# Mutating a minibinder against a DUF2141 domain-containing protein

The target is a DUF2141 domain-containing protein from Novosphingobium.

Target sequence: MIQPRRLYATAFAIAAAATGLTGAGVASAANAPANVARPNCAGPVSDTWVNVTIDRVRNGNGLMAVTLYADEPRKFLVKKGSMYVGRVDATAPETRMCLFVPKPGVYVLAVYHDEDSSTTIKRSGVLGLPEEGFGFSNNPPTIASIPSFRSVRLNIAKTGLSTRIHLKYP

Starting binder: QESEEEQRERMRRLMKEFFDDFERRLAQRGDDDEENEAEERNREFMEYIEENKVSKKMRKMMIYYLNQYMIGHREHQ

Predicted starting complex, target first:
């Protein structure tokens, strides 16, 4: 599936909403999601999705894993704390994908470049330490710090919004 | 003076020791009351770095690997 639907849906919905008077039926018709096919996003299907562009991707090996968290600080980056993980084939220099979220609201995204296509970080190289790239929503500093939950909160106020996440490698 | 290889090996050992110990303690608790797990982990990790007197360069690398570990390892069981 080609991804022009995001632009198409935005144009129709926004234009129709702006004319809200005699176009009352027009706003409703422009807000008719049946003219915009629901994208094939990761996760449990819903009426709300966010488009994610992951950039600074070093190579196209393996998978790009994007983990979705709810607005719950105590579940962030803990075992079984995520809502789900969406995975797509990695492409360089950018990887694009989308995630369904249950409803408009605040979420957190964490990204991991799984170059071996495993579902866990593999120990690789002579030292056995993982060397695969990662990133967080809002791109907070991570080289010398652990990001605060507040710094990674992303407001997905309506369907079809876009966000860009920068990968960092060692 | 430590060689580059020796520094990387020491970093590997320190990271493994920290996470093996932390995971062992979590498994021994055996309940769902994991409130503040992330805060405890992060605080203990930073204290661990200070106690082992790692170089400024190694500190940055260890924090990098902590972030990476939390995203990949902790979410996939």
């Amino acid at each position: 599936m080609i991804q022009p639907r995001r632009l198409y849906a935005t144009a129709f919905a926004i234009a129709a909403a702006a004319t809200g008077l005699t176009g009352a039926g027009v706003a409703s018709a422009a807000n008719a999601p049946a003219n915009v096919a629901r994208p094939n996003c990761a996760g449990p299907v819903s009426d709300t999705w966010v488009n994610v562009t992951i950039d600074r991707v070093r190579n196209g090996n393996g998978l790009m894993a994007v983990t979705l968290y709810a607005d719950e600080p105590r579940k962030f980056l803990v075992k079984k704390g995520s809502m789900y993980v969406g995975r797509v084939d990695a492409t360089a220099p950018e990887t694009r994908m989308c995630l369904f979220v249950p409803k408009p609201g605040v979420y957190v995204l964490a990204v991991y470049h799984d170059e071996d296509s495993s579902t866990t970080i593999k120990r690789s190289g002579v030292l056995g330490l993982p060397e695969e790239g990662f990133g967080f929503s809002n791109n907070p500093p991570t080289i010398a710090s652990i990001p605060s939950f507040r710094s990674v909160r992303l407001n997905i106020a309506k369907t079809g919004l876009s966000t860009r996440i920068h990968l960092k490698y060692p | 003076q430590e060689s580059e290889e020796e520094q990387r090996e020491r970093m590997r050992r320190l990271m493994k020791e920290f996470f093996d110990d932390f995971e062992r303690r979590l498994a021994q608790r055996g309940d769902d009351d994991e409130e503040n797990e992330a805060e405890e982990r992060n605080r203990e990790f930073m204290e661990y770095i200070e106690e082992n007197k790692v170089s400024k360069k190694m500190r940055k690398m260890m924090i990098y690997y902590l972030n990476q570990y939390m995203i990949g390892h902790r979410e996939h069981q």

All structures and binding outcomes here are computed, not measured.

## Glu34→Asp and Tyr69→Glu

With Glu34→Asp and Tyr69→Glu, the predicted interaction gains strength over the starting design. In a binder loop, Glu34 only grazes target Lys79, whereas Asp34 forms a salt bridge with target Arg74. Position 69, in helix 3, goes from no stable contact to brushing target Ile121. The bridge may help, but neither mutation is tested alone. This mutant becomes the incumbent.

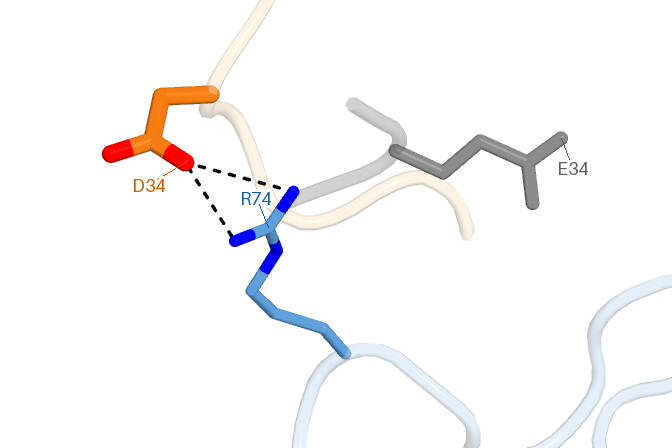
Glu34→Asp near target Arg74, with the old binder overlaid on the new pose, the old side chain gray, the new one orange and the target blue. The close-ups each come from a single predicted structure, whose polar contacts are dashed; the text follows the consensus of the predictions, so the two can differ.

## Ile63→Leu and Arg74→Pro

Ile63→Leu and Arg74→Pro are predicted to make the binder stick far less tightly. In helix 3, Ile63 lies against target Ile143, Ala144 and Ser145, while leucine keeps only Ala144. Binder position 74 loses its packing with target Lys79, and the pose shifts. Proline may distort the helix, though either change could be responsible. The incumbent stays.

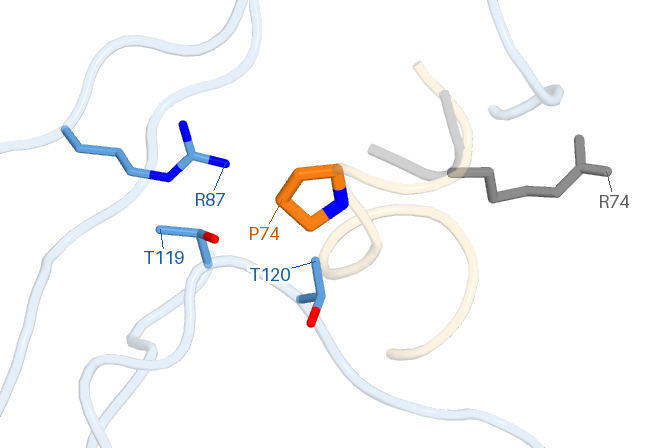
Arg74→Pro near target Arg87, Thr119 and Thr120, with the old binder overlaid on the new pose.

## Asn67→Leu, Gln68→Val, Ile71→Trp and Glu75→Tyr

The modelled grip loosens sharply with Asn67→Leu, Gln68→Val, Ile71→Trp and Glu75→Tyr, all in helix 3. Asn67 hydrogen-bonds to the target backbone at Thr142 and Ser145, and Gln68 at Pro130, which leucine and valine side chains cannot do. Trp71 loses isoleucine's contacts with target Phe134 and Phe136, and Tyr75 trades a hydrogen bond to target Ser82 for packing on Val85. The new hydrophobic contacts apparently cannot repay these losses, and the mutant is dropped.

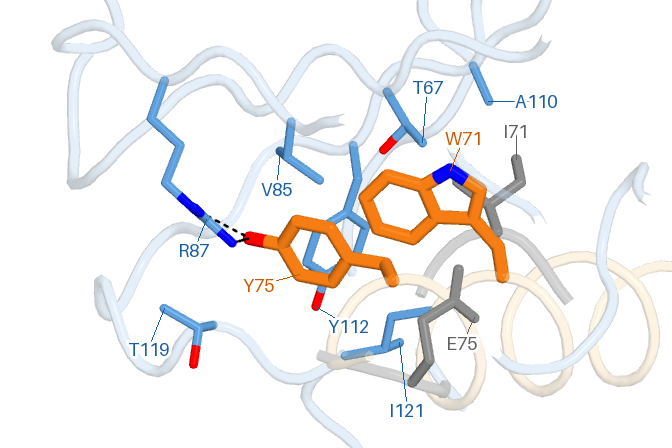
Ile71→Trp and Glu75→Tyr among target Thr67, Val85, Ala110 and Tyr112.

## Tyr65→Arg and Gln68→Met

Adding Tyr65→Arg and Gln68→Met should make binding much weaker. In helix 3, Tyr65 rests on target Leu129 and Pro130, a nonpolar patch that arginine hardly reaches. Met68 still meets target Tyr112 but lacks glutamine's hydrogen bond to the target backbone. Both losses plausibly matter, and neither mutation is kept.

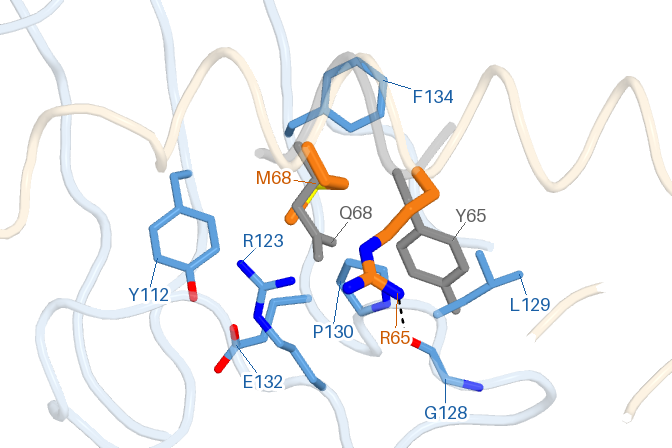
Gln68→Met and Tyr65→Arg beside target Tyr112, Leu129, Pro130 and Phe134.

## Ile63→Tyr, Tyr65→Ser, Met70→Leu and Ile71→Trp

Computed against the incumbent, Ile63→Tyr, Tyr65→Ser, Met70→Leu and Ile71→Trp are strongly negative for binding. All four original residues pack against the target, Met70 against its Leu77 and Ile146. The mutant cannot be placed reliably, so its contacts offer no explanation. The incumbent stands.

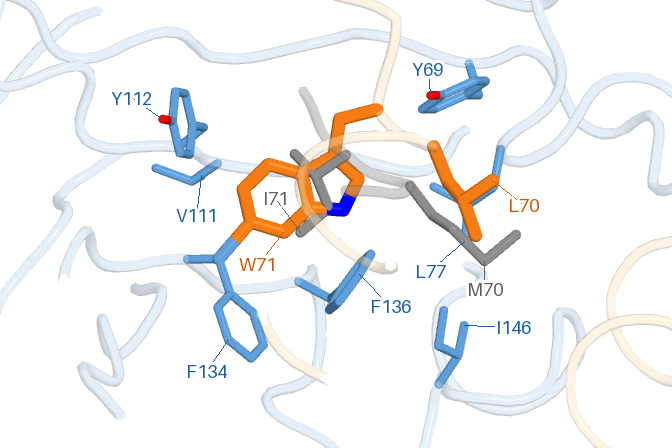
Ile71→Trp and Met70→Leu with target Leu77, Phe134, Phe136 and Ile146.

## Asp34→Asn, Ile63→Ala, Glu69→Lys and Met70→Arg

The mutant carrying Asp34→Asn, Ile63→Ala, Glu69→Lys and Met70→Arg shows greatly reduced predicted binding and is discarded. It neutralizes the partner of target Arg74, shortens a packing side chain and puts a charge where methionine met target Leu77 and Ile146. Any of these could hurt, but no dependable pose emerges to show how.

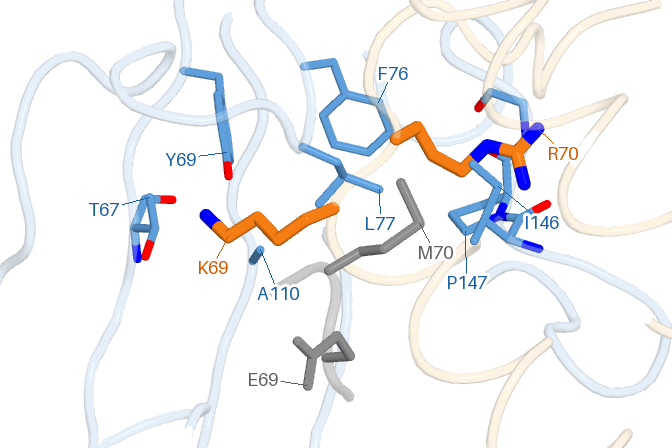
Glu69→Lys and Met70→Arg, overlaid on the earlier pose, near target Phe76, Leu77 and Ile146.

## Met61→Val, Gln68→His, His73→Met and Glu75→Thr

With Met61→Val, Gln68→His, His73→Met and Glu75→Thr, the predicted interaction loses strength against the incumbent. Along helix 3, Val61 loses methionine's contact with target Pro170, and Thr75 loses the hydrogen bond to target Ser82. His68 bonds to the target backbone at Glu132 instead of Pro130, while Met73 merely skims target Ile121. The pose also shifts, making the cause hard to locate. None is carried forward.

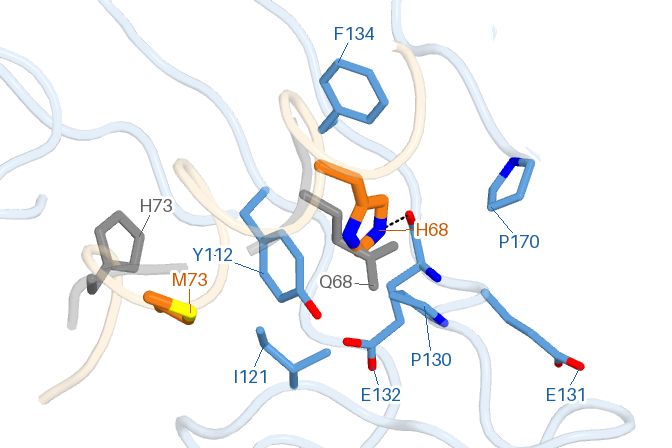
Gln68→His and His73→Met near target Tyr112, Ile121, Pro130 and Glu132.

## Asp34→Tyr, Asn36→Val, Met70→Val and His73→Leu

In the model, Asp34→Tyr, Asn36→Val, Met70→Val and His73→Leu make the binder stick much less tightly. The loop carrying positions 34 and 36 gives up its salt bridge to target Arg74 and its hydrogen bond to the backbone of target Pro73. Val70 keeps target Leu77 but no longer reaches Ile146. New packing by Tyr34 on target Lys79 and Leu73 on target Val78 seems too little to compensate. The incumbent remains.

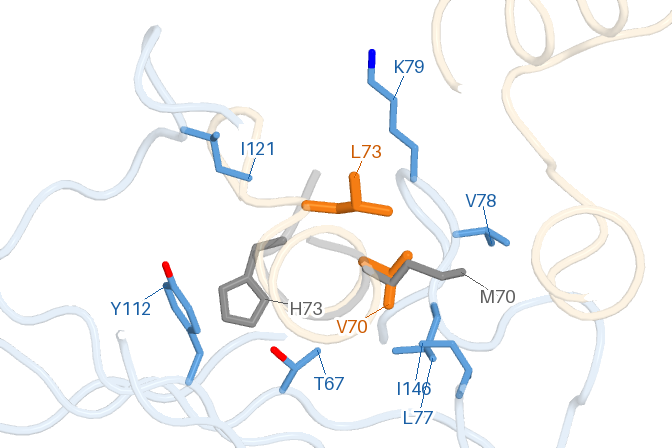
His73→Leu and Met70→Val beside target Leu77, Val78, Lys79 and Ile146.

## Arg74→Gly

The predicted grip tightens with the binder mutation Arg74→Gly. Arginine, near the end of helix 3, lies against target Lys79, whereas glycine makes a backbone hydrogen bond to target Ser82. Binder His73, His76 and Gln77 gain contacts with target Val78, Lys80 and Ser82, respectively. Removing a bulky positive side chain beside a lysine probably lets the helix end settle closer. This mutant becomes the incumbent despite losing the Asp34 salt bridge.

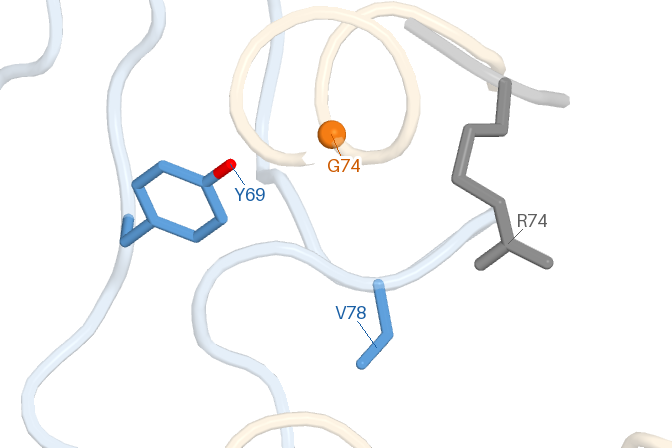
Arg74→Gly near target Tyr69 and Val78, with the old binder overlaid on the new pose.

## Ile71→Gln

Introducing Ile71→Gln should weaken binding greatly. Ile71 nestles among target Ala110, Phe134 and Phe136, while the mutant has no trustworthy pose. An amide would probably shed water here without finding hydrogen-bond partners to replace it. Isoleucine stays.

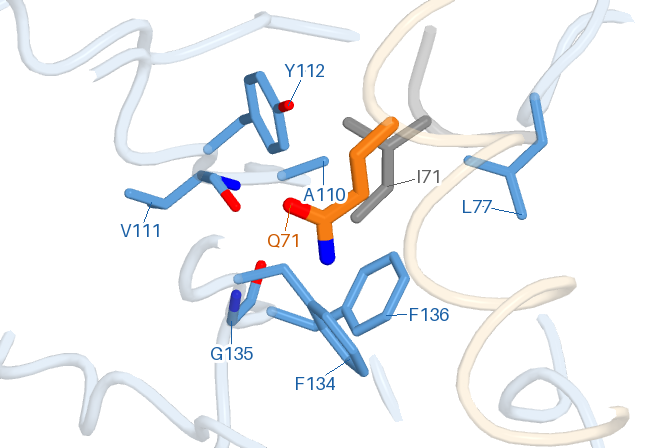
Ile71→Gln, overlaid on the earlier pose, among target Ala110, Phe134 and Phe136.

## Ala38→Leu, Asn67→Asp, His73→Tyr and Gln77→Met

For Ala38→Leu, Asn67→Asp, His73→Tyr and Gln77→Met, the computed effect on binding is strongly negative. Ala38, in helix 2, sits near target Phe76 and Leu77, where leucine might crowd. Aspartate lacks the amide through which Asn67 bonds to the backbone of target Ser145, and methionine cannot replace Gln77's bond to target Ser82. Without a reliable pose these explanations remain guesses. The incumbent holds.

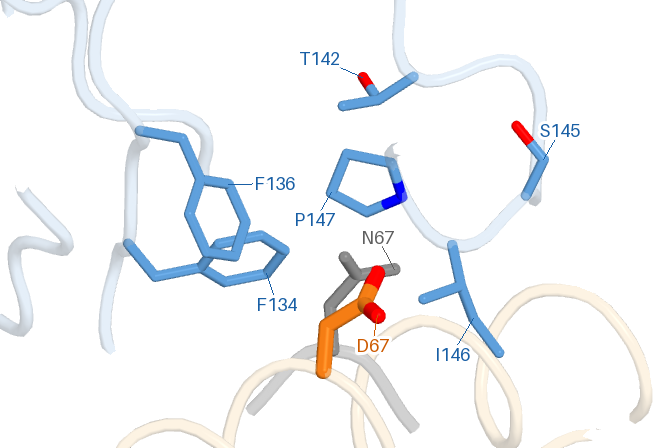
Asn67→Asp with target Phe134, Thr142, Ser145 and Ile146.

## Asn36→Thr, Met70→Asn, Gly72→Arg and His73→Ile

The mutant with Asn36→Thr, Met70→Asn, Gly72→Arg and His73→Ile shows improved predicted binding. In helix 3, Gly72 has no lasting contact, but arginine lies against target Tyr112 and forms a salt bridge with target Asp114. Ile73 keeps target Val78 and adds Lys79, and Thr36 sits more closely against target Pro73 and Arg74. Asn70 retains target Leu77 but loses Ile146. Arg72 is an appealing explanation, though no mutant isolates it. All four enter the incumbent.

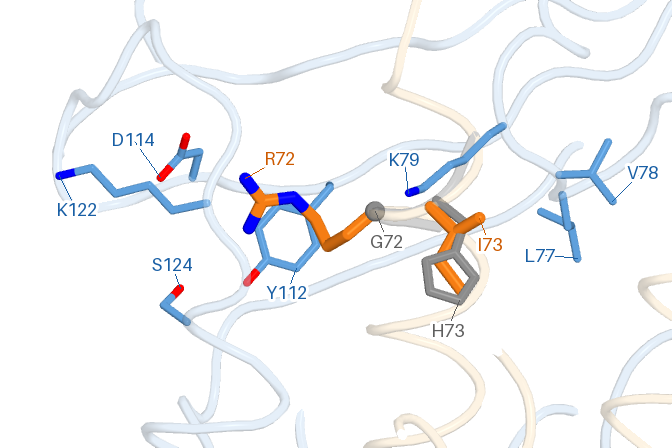
His73→Ile and Gly72→Arg near target Val78, Lys79, Tyr112 and Asp114.

## Met46→Ile and Glu75→Gln

With Met46→Ile and Glu75→Gln, the predicted interaction roughly keeps the incumbent's strength. Either residue at position 46, in helix 2, touches target Ile146. Gln75 stays against target Val85 but gives up a salt bridge with target Arg87, suggesting that the bridge adds little, unless the two changes offset each other. The incumbent is retained.

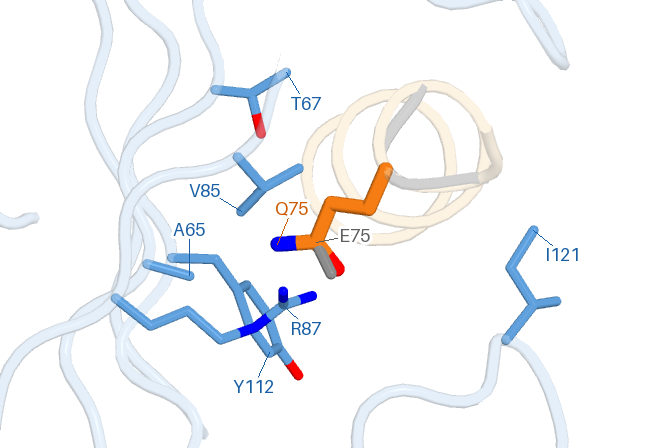
Glu75→Gln beside target Thr67, Val85 and Arg87.

## Glu69→Arg

Glu69→Arg is expected to make the binder stick far less tightly. Neither residue touches the target consistently, so direct contacts do not explain the result. The pose shifts, separating binder Met46 from target Ile146 and binder Gln68 from target Tyr112. Longer-range repulsion from target Arg123 is one possibility. Glutamate stays.

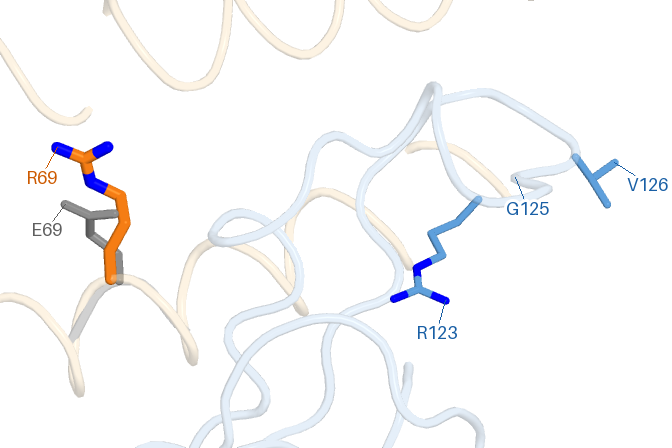
Glu69→Arg near target Arg123, Gly125 and Val126.

## Leu66→Phe, Glu69→Leu, Arg72→Pro and Glu75→Asp

The modelled grip loosens with Leu66→Phe, Glu69→Leu, Arg72→Pro and Glu75→Asp. Phe66 preserves contact with target Ile146, and Leu69 gains target Lys122 and Pro130. However, Pro72 forfeits target Tyr112 and Asp114 and may bend helix 3, while the shorter Asp75 loses target Val85 and Arg87. These losses seem to outweigh the added packing, and the mutant is set aside.

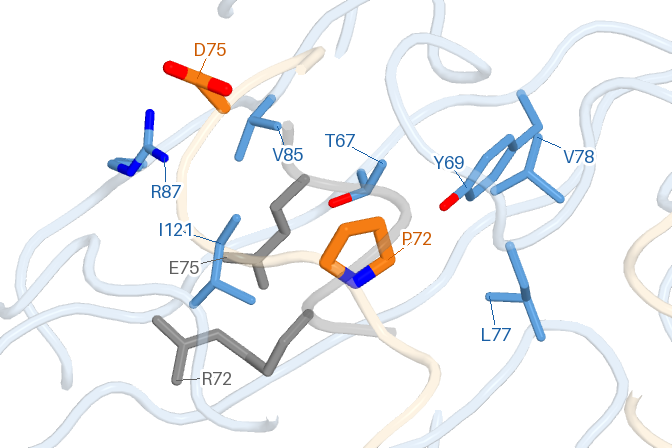
Arg72→Pro and Glu75→Asp among target Thr67, Leu77, Val85 and Arg87.

## The final design

The best design combines Glu34→Asp, Asn36→Thr, Tyr69→Glu, Met70→Asn, Gly72→Arg, His73→Ile and Arg74→Gly. It is predicted to bind far better than the starting binder, with a confidently modelled interface.

Final sequence: QESEEEQRERMRRLMKEFFDDFERRLAQRGDDDDETEAEERNREFMEYIEENKVSKKMRKMMIYYLNQENIRIGEHQ

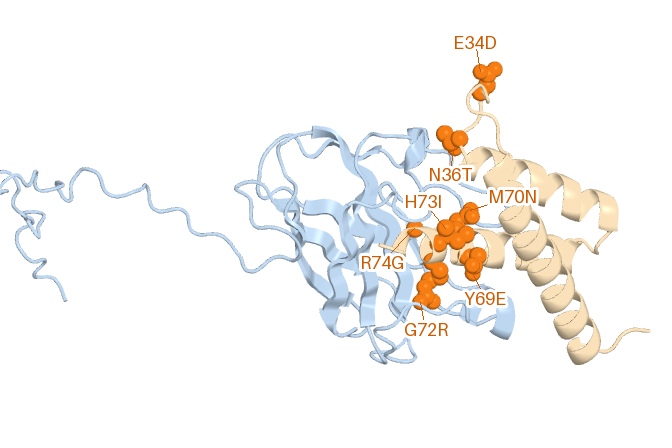
The final complex, with the target pale blue, the binder pale orange and side chains that differ from the start as orange spheres.

## What this target wants

The predictions favor a binder anchored by helix 3. Ile71 supplies an aliphatic side chain for target Ala110, Phe134 and Phe136. Tyr64 covers target Phe134, Tyr169 and Pro170, and Tyr65 covers target Leu129 and Pro130. The amides of Asn67 and Gln68 hydrogen-bond to the backbone of target loops. Every mutant replacing either amide fares worse, though always alongside other changes.

Toward the helix end, the predictions favor glycine at binder position 74, which appears to let the tail reach target Lys80 and Ser82. Arginine at 72, facing target Asp114, and isoleucine at 73, against target Val78, are supported only as part of a group.

The clearest things to avoid are polar glutamine at binder position 71 and arginine in place of Glu69, each costly alone. Tryptophan at 71 and proline within helix 3 also appear only in mutants predicted to bind more weakly.